User: The target is a thioredoxin-like protein from Alphaproteobacteria.

Target sequence: MNRIITLLALTMAFALPAAGSRAAELVMFERPGCVWCARFDAEIAPIYAKTEESRVAPLRRVDLNGPLPADLAGIDPGVFTPTFVVVKDGREIGRIRGYPGDAFFFGLLDRILSSTGSEPARL

Starting nanobody, numbered sequentially along its chain: QVQLQESGGGLVQAGGSLRLSCAASGRTFSIFSMGWYRQAPGKEREFVATINWDGSTHYADSVKGRFTISRDNAKNTVYLQMNSLKPEDTAVYYCAAPSVRILSPGDIEAGGAYWGQGTQVTVSS

A model of the two together, with the target as the first chain:
């Protein structure tokens, strides 16, 4: 007498999270004691989240005294701090080596963002 | 190198207007942006306004709606029209241009700035 046991195989599909288009990032390479990094922190950082540029490229800080994050392995931070790199999908879009003061920072950033098609909304 | 010279400062009553000018000379073909800073006695220098190569402008919140920056590329000159002046606008006003080298569209070196000698603006109550 064979009992036919119907095995309901519950296949749990691994639902990988949908890979969405990643926002660009404004990566700031910095060191403790960097005077021009401190100027950026006083002048731009407090207001950056309110800008259209931050919606395109949120600020990310990387301390060069620590290990380089794995997702930035393809990015050469260089020797100057601060150095600002716009990164999208692990690729460098453009960079600003140094900090020119608050009057001029956004003009340089917008030039990089506009050259890549990742422009701030300007309507 | 770039040389910057401000003019148009002076004494004005509150509610009045002044127009500052900044003439650039020297290696002016490379001027990417120009801007204005100000420094009141006993205070740190603060950003006022900037105009970029594409004509886009940025203003400090304290002057937005009252001050207008413009440029005349043929004369290598920027202007700051200051309306509805307040005693709090009393300062030395400095013209500035960034020390920028564009190595490629995606690689920009930015140093400090070139500065003018300043022009005094005094707003009496």
């Amino acid at each position: 007498m064979n009992r036919i046991i119907t095995l309901l195989a519950l296949t749990m599909a691994f639902a990988l999270p949908a890979a969405g288009s990643r926002a660009a990032e404004l990566v700031m390479f910095e060191r403790p004691g960097c005077v021009w990094c401190a100027r950026f922190d006083a002048e731009i950082a407090p207001i950056y989240a309110k800008t259209e540029e931050s919606r395109v490229a949120p600020l990310r800080r990387v301390d060069l005294n620590g290990p380089l994050p794995a997702d930035l392995a393809g990015i050469d931070p260089g020797v100057f701090t601060p150095t600002f790199v716009v990164v999208k999908d692990g690729r460098e879009i453009g960079r600003i080596r140094g900090y020119p003061g608050d009057a001029f920072f956004f003009g340089l950033l917008d030039r990089i963002l506009s050259s890549t098609g990742s422009e701030p909304a300007r309507l | 190198q770039v040389q910057l010279q401000e003019s148009g400062g002076g004494l004005v009553q509150a509610g009045g207007s002044l127009r500052l000018s900044c003439a650039a000379s020297g290696r002016t073909f490379s001027i990417f942006s120009m801007g204005w800073y100000r420094q009141a006695p006993g205070k740190e220098r603060e950003f006022v306004a900037t105009i970029n190569w594409d004509g886009s402008t940025h203003y400090a919140d304290s002057v937005k709606g009252r001050f207008t920056i413009s440029r005349d590329n043929a004369k290598n000159t920027v202007y700051l029209q200051m309306n509805s002046l307040k005693p709090e606008d009393t300062a030395v006003y400095y013209c500035a241009a960034p020390s920028v080298r564009i190595l490629s569209p995606g690689d920009i070196e930015a140093g400090g700035a070139y500065w003018g000698q300043g022009t005094q603006v005094t707003v009496s109550s």

All structures and effects on binding here are a prediction model's presumably reasonable guesses, not measurements.

The first trial is G106F in CDR3, where the binder's Gly106 makes a backbone hydrogen bond with target Arg95. Is this variant predicted to bind more strongly?

Reply: No, it is predicted to bind far more weakly, and no reliable complex emerges. There may be no room for a ring, or the loop may need glycine's flexibility.

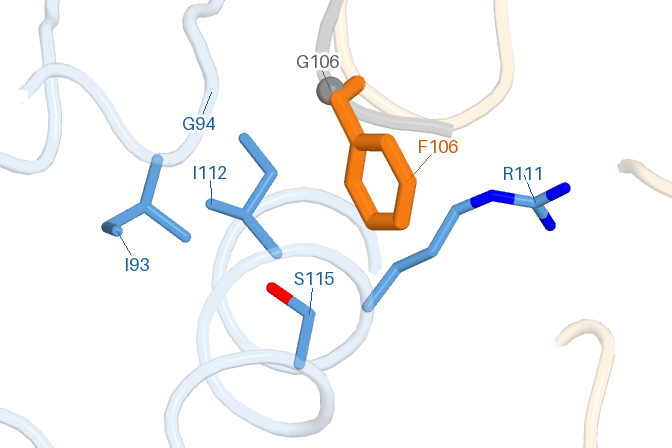
G106F, with the old side chain gray, the new one orange, and target residues including Gly94, Arg111 and Ile112 blue. Throughout, dashed lines are the polar contacts of just the one model drawn; some don't hold up in repeat predictions, and the text doesn't count them.

User: Binder Ser56, in CDR2, has no stable target contact. What is your verdict on S56L: a help, a hindrance, or neither?

Reply: A large predicted hindrance, so the starting design stays. Leucine only grazes target Asp110 and Arg122. A greasy group probably suits these charged neighbours poorly, though such faint contacts hardly explain the size of the loss.

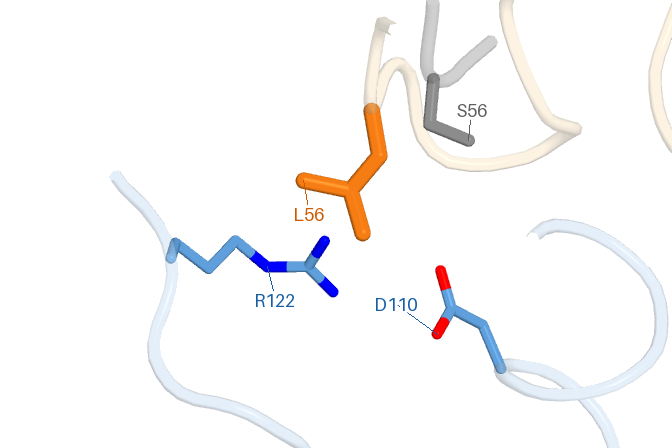
S56L beside target Asp110 and Arg122.

User: Binder His58 in CDR2 brushes target Asp110, while Leu103 in CDR3 has no lasting partner. What would you anticipate from H58R with L103Y?

Reply: A large predicted improvement, making this the best design so far. Arg58 forms salt bridges with target Glu53 and Asp110 and rests against Phe106, while Tyr103 just reaches target Arg97. Charge pairing is a plausible reason, but both substitutions arrive, and carry forward, together.

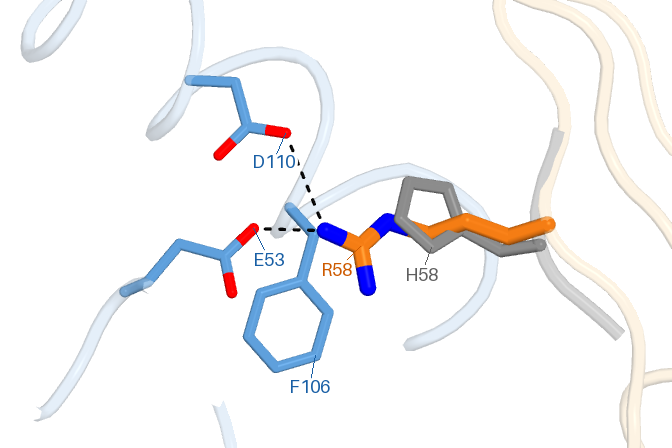
H58R with target Glu53, Phe106 and Asp110.

User: On this new background, G106F again replaces the glycine bonded to target Arg95. Pick the word for its binding: stronger or weaker?

Reply: Weaker, by a wide predicted margin. Again the binder cannot be placed with confidence, which suggests that gains elsewhere do not offset the trouble at this position.

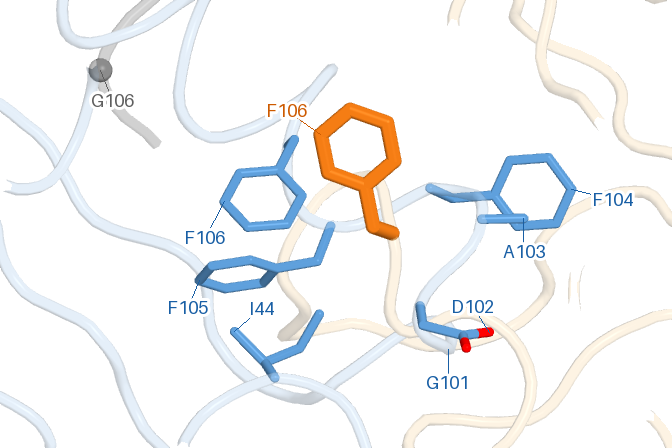
G106F laid onto the earlier design's pose, with target residues including Ile44, Ala103 and Phe104.

User: Binder Arg58 pairs with target Glu53 and Asp110 and touches Phe106, while Tyr103 skims target Arg97. Summarise the binding consequence of R58G with Y103M.

Reply: Reduced binding is predicted, so neither is kept. Gly58 holds no consistent contact, and Met103 skims Arg97 much as tyrosine does. Losing arginine's interactions may explain the drop, although this trial does not separate the substitutions.

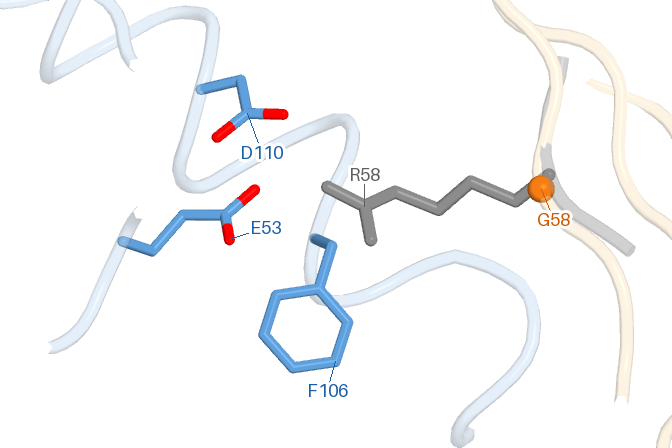
R58G with target Glu53, Phe106 and Asp110.

User: Binder Pro98 in CDR3 lies against target Phe104. True or false: with P98Y, the binder no longer binds as well as the best design so far.

Reply: True, it is predicted to bind far less well. No dependable binding arrangement emerges, perhaps because tyrosine is too bulky for the space beside Phe104.

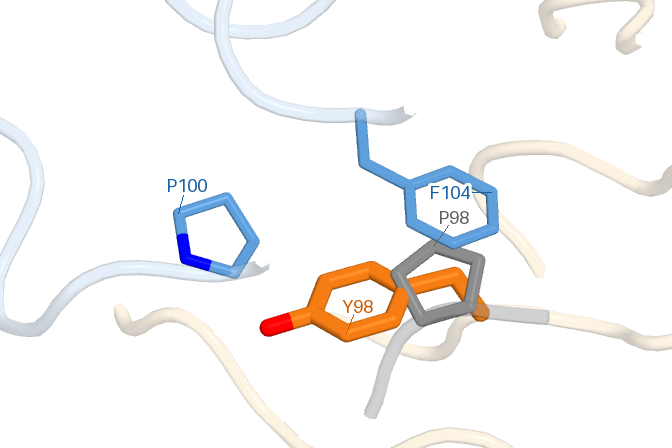
P98Y near target Pro100 and Phe104.

User: Binder Gly106 and Ala110 make backbone hydrogen bonds with target Arg95 and Arg97 respectively, and Ala110 also touches target Pro100. Is G106F with A110P predicted to bind more strongly?

Reply: No, computed binding is far weaker, and the binder's placement is uncertain. Proline lacks the amide hydrogen used in backbone pairing, so it could do harm. However, G106F alone already causes a large loss, leaving proline's own effect unknown.

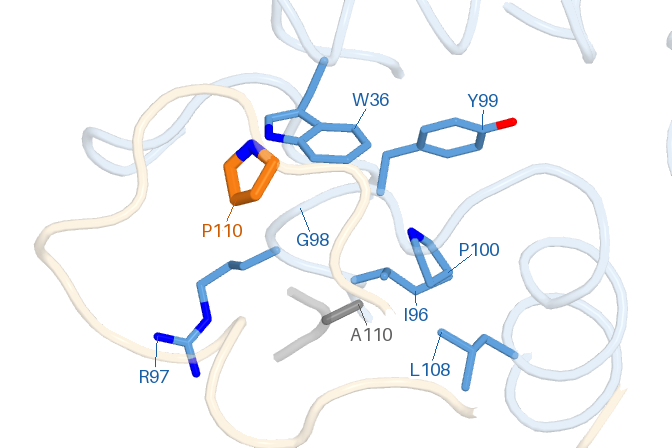
A110P laid onto the earlier design's pose, with target residues including Arg97, Gly98 and Pro100.

User: Binder Tyr103 makes only glancing contact with target Arg97. Is Y103E a help, a hindrance, or neither?

Reply: Neither, really: predicted binding is about the same, and tyrosine stays. Glu103 does form a salt bridge with Arg97, but the cost of drawing charged groups away from water may cancel the benefit.

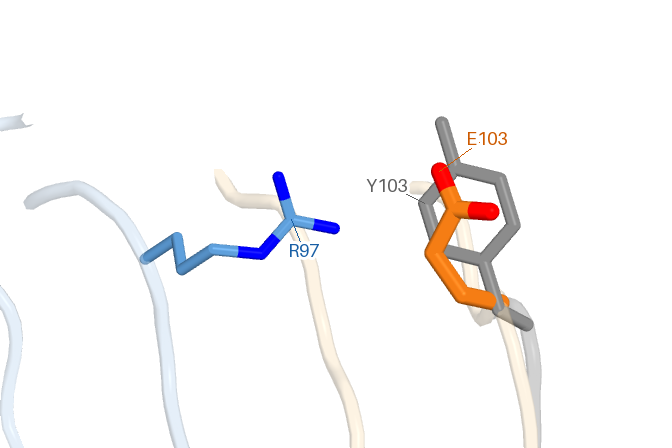
Y103E beside target Arg97.

User: Binder Ala110 in CDR3 pairs with the backbone of target Arg97 and sits against Pro100. What outcome would you anticipate from A110V?

Reply: A predicted improvement, and Val110 joins the best design so far. It keeps both interactions and adds contact with target Gly98, so its branched side chain probably fills the space better.

Elsewhere, binder Phe47 and Tyr103 settle against target Asp102 and Arg97 respectively. Binder Arg58 loses its salt bridge to target Asp110, and binder Ile108 loses contact with target Ile96.

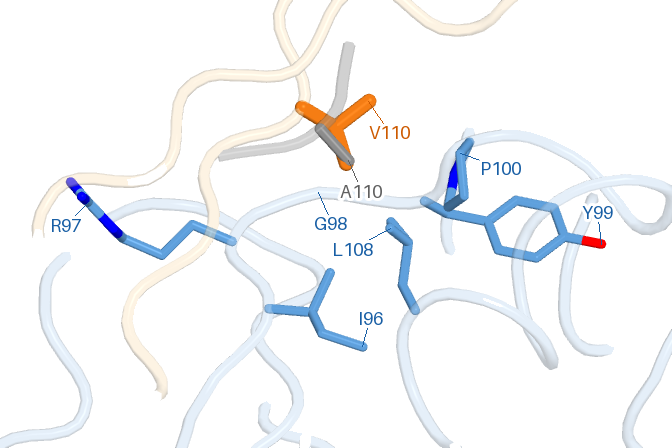
A110V with target residues including Arg97, Gly98 and Pro100.

User: Binder Arg101 in CDR3 has no steady partner, while Val110 meets target Arg97, Gly98 and Pro100. With R101G and V110A together, is binding stronger or weaker?

Reply: Much weaker in the prediction, so both are dropped. Ala110 keeps the backbone bond and the Pro100 contact but gives up Gly98, and Gly101 gains no partner. Undoing the valine probably contributes. Glycine might also loosen the loop, though its effect is not isolated.

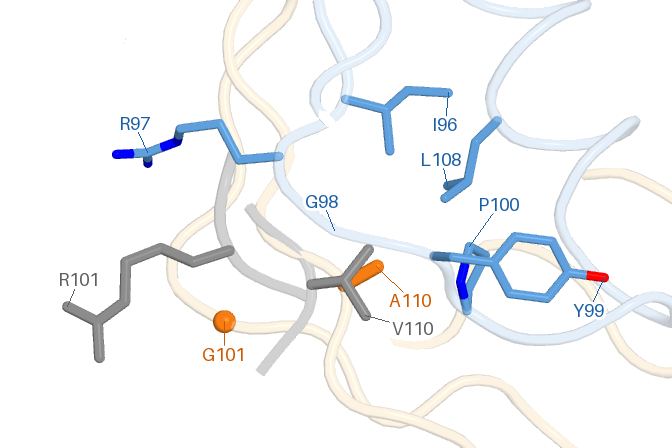
V110A and R101G, with target residues including Arg97, Gly98 and Pro100.

User: In the best design so far, binder Arg58 leans on target Phe106. Summarise the consequence of R58I.

Reply: Reduced predicted binding, so arginine stays. Ile58 only brushes target Phe106 and Gly107, although binder Thr50 gains contact with target Phe104. Isoleucine, like glycine, probably lacks the reach and positive charge that suit this partly acidic patch.

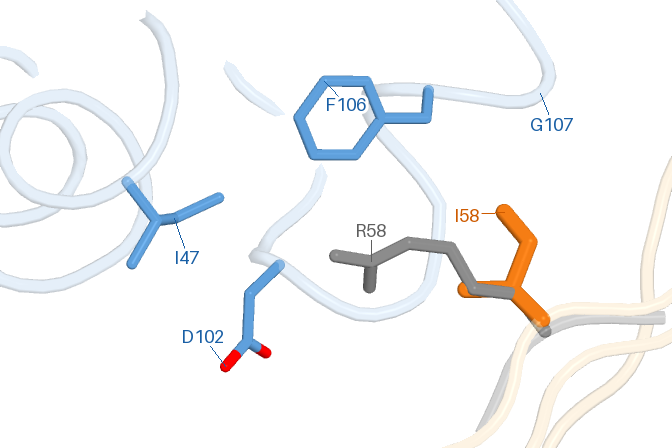
R58I with target residues including Phe106 and Gly107.

User: Binder Ala97 in CDR3 grazes target Phe104, and Val110 contacts target Arg97, Gly98 and Pro100. True or false: with A97Y and V110N, binding no longer matches the best design so far.

Reply: True, the modelled binding is far weaker. Tyr97 still only grazes Phe104. Asn110 keeps valine's contacts and adds target Tyr99, including a hydrogen bond to its backbone, but the binder shifts position. The extra contacts do not explain the loss, and either substitution could be disturbing the fit.

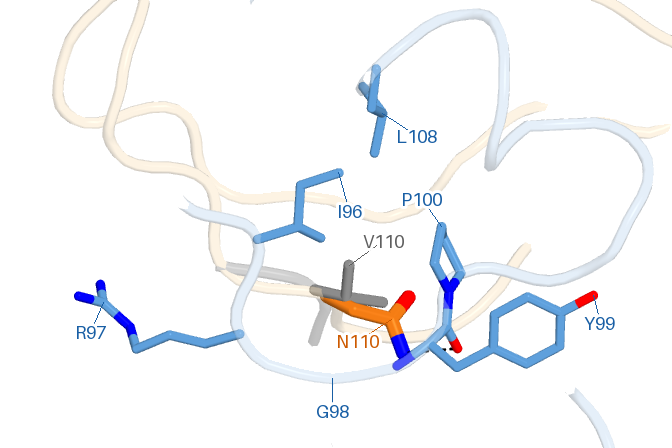
V110N with target residues including Arg97, Gly98, Tyr99 and Pro100.

User: P98L replaces the binder proline that rests on target Phe104. Is this variant predicted to bind more strongly?

Reply: Yes, it is predicted to bind more strongly and becomes the best design so far. Leu98 reaches target Pro100, Phe104 and Leu108, apparently fitting a hydrophobic patch that proline underfills and tyrosine may crowd.

Binder Asn52 gains a hydrogen bond to the backbone of target Gly107 and contact with Arg111. Binder Thr50 trades its hydrogen bond to target Ala103 for contact with Phe104, while binder Phe47 lets go of target Asp102 and Ala103.

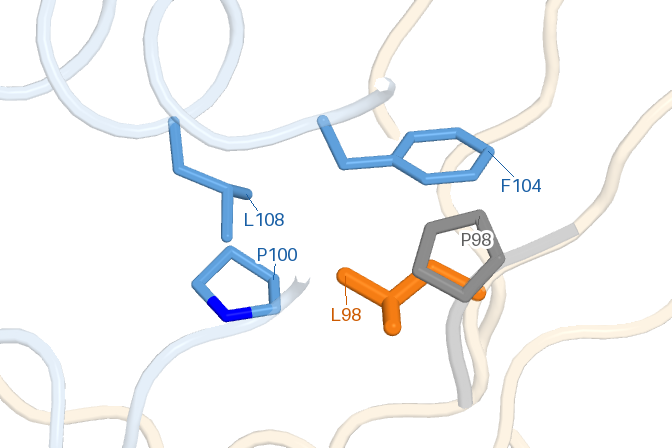
P98L with target Pro100, Phe104 and Leu108.

User: Binder Leu98 now sits among target Pro100, Phe104 and Leu108. What is your verdict on L98W: a help, a hindrance, or neither?

Reply: A large predicted hindrance, with no trustworthy complex to inspect. Together with the tyrosine result, this suggests the site accepts a medium aliphatic side chain but not a large aromatic one.

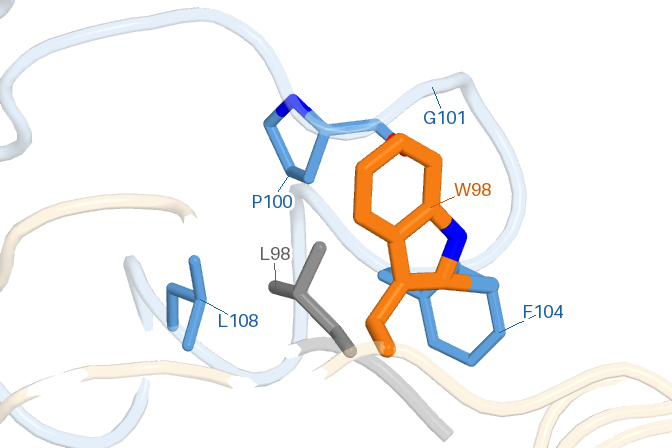
L98W with target Pro100, Gly101, Phe104 and Leu108.

User: Binder Ser56 now lightly touches target Arg111. What would you anticipate from S56D?

Reply: A decline in predicted binding, so serine stays. Asp56 forms a salt bridge with Arg111, but binder Asn52 loses its contacts with target Gly107 and Arg111, and binder Ile108 loses target Ile96. The new pair may displace more useful interactions. Since leucine also fares poorly, a small, neutral, polar residue seems to suit this position.

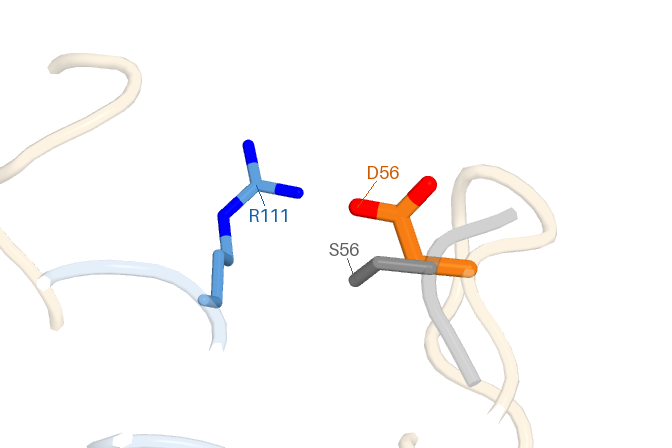
S56D beside target Arg111.

User: Which design comes out best overall?

Reply: The one carrying H58R, P98L, L103Y and A110V. It is predicted to bind far better than the start, with a confidently modelled interface.

Final sequence: QVQLQESGGGLVQAGGSLRLSCAASGRTFSIFSMGWYRQAPGKEREFVATINWDGSTRYADSVKGRFTISRDNAKNTVYLQMNSLKPEDTAVYYCAALSVRIYSPGDIEVGGAYWGQGTQVTVSS

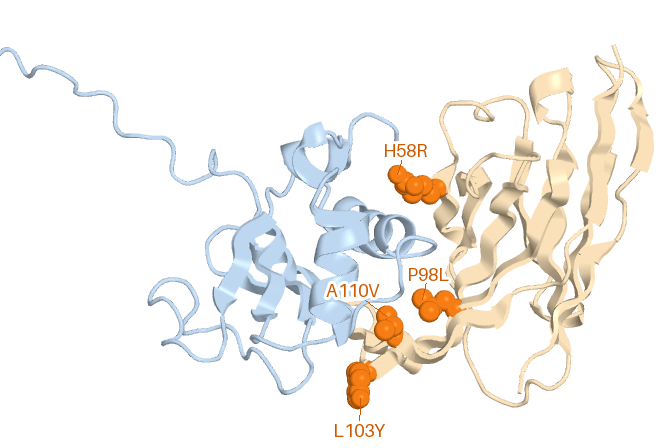
The whole final complex, with the target pale blue, the binder pale orange and the side chains that differ from the start as orange spheres.

User: What does this target want from a binder?

Reply: The predictions favor a CDR3 that pairs backbone to backbone with the target strand at Arg95 and Arg97, through binder Gly106, Ile108 and Val110. Binder Asp107 adds a salt bridge to target Arg97.

They also favor moderately sized hydrophobic side chains: leucine at binder position 98 against target Pro100, Phe104 and Leu108, and valine at 110 against target Gly98 and Pro100. In CDR2, a long, positive side chain suits position 58, where arginine pairs with target Glu53 and Asp110 in the final model. Binder Asn52, Trp53 and Asp54 gather around target Arg111. Binder position 103 is more forgiving, accepting tyrosine or glutamate about equally.

On the binder, the predictions argue against phenylalanine at 106, large aromatics at 98, isoleucine at 58, and leucine or aspartate at 56. An added salt bridge or hydrogen bond does not by itself improve predicted binding, so weigh it against the contacts it may disturb.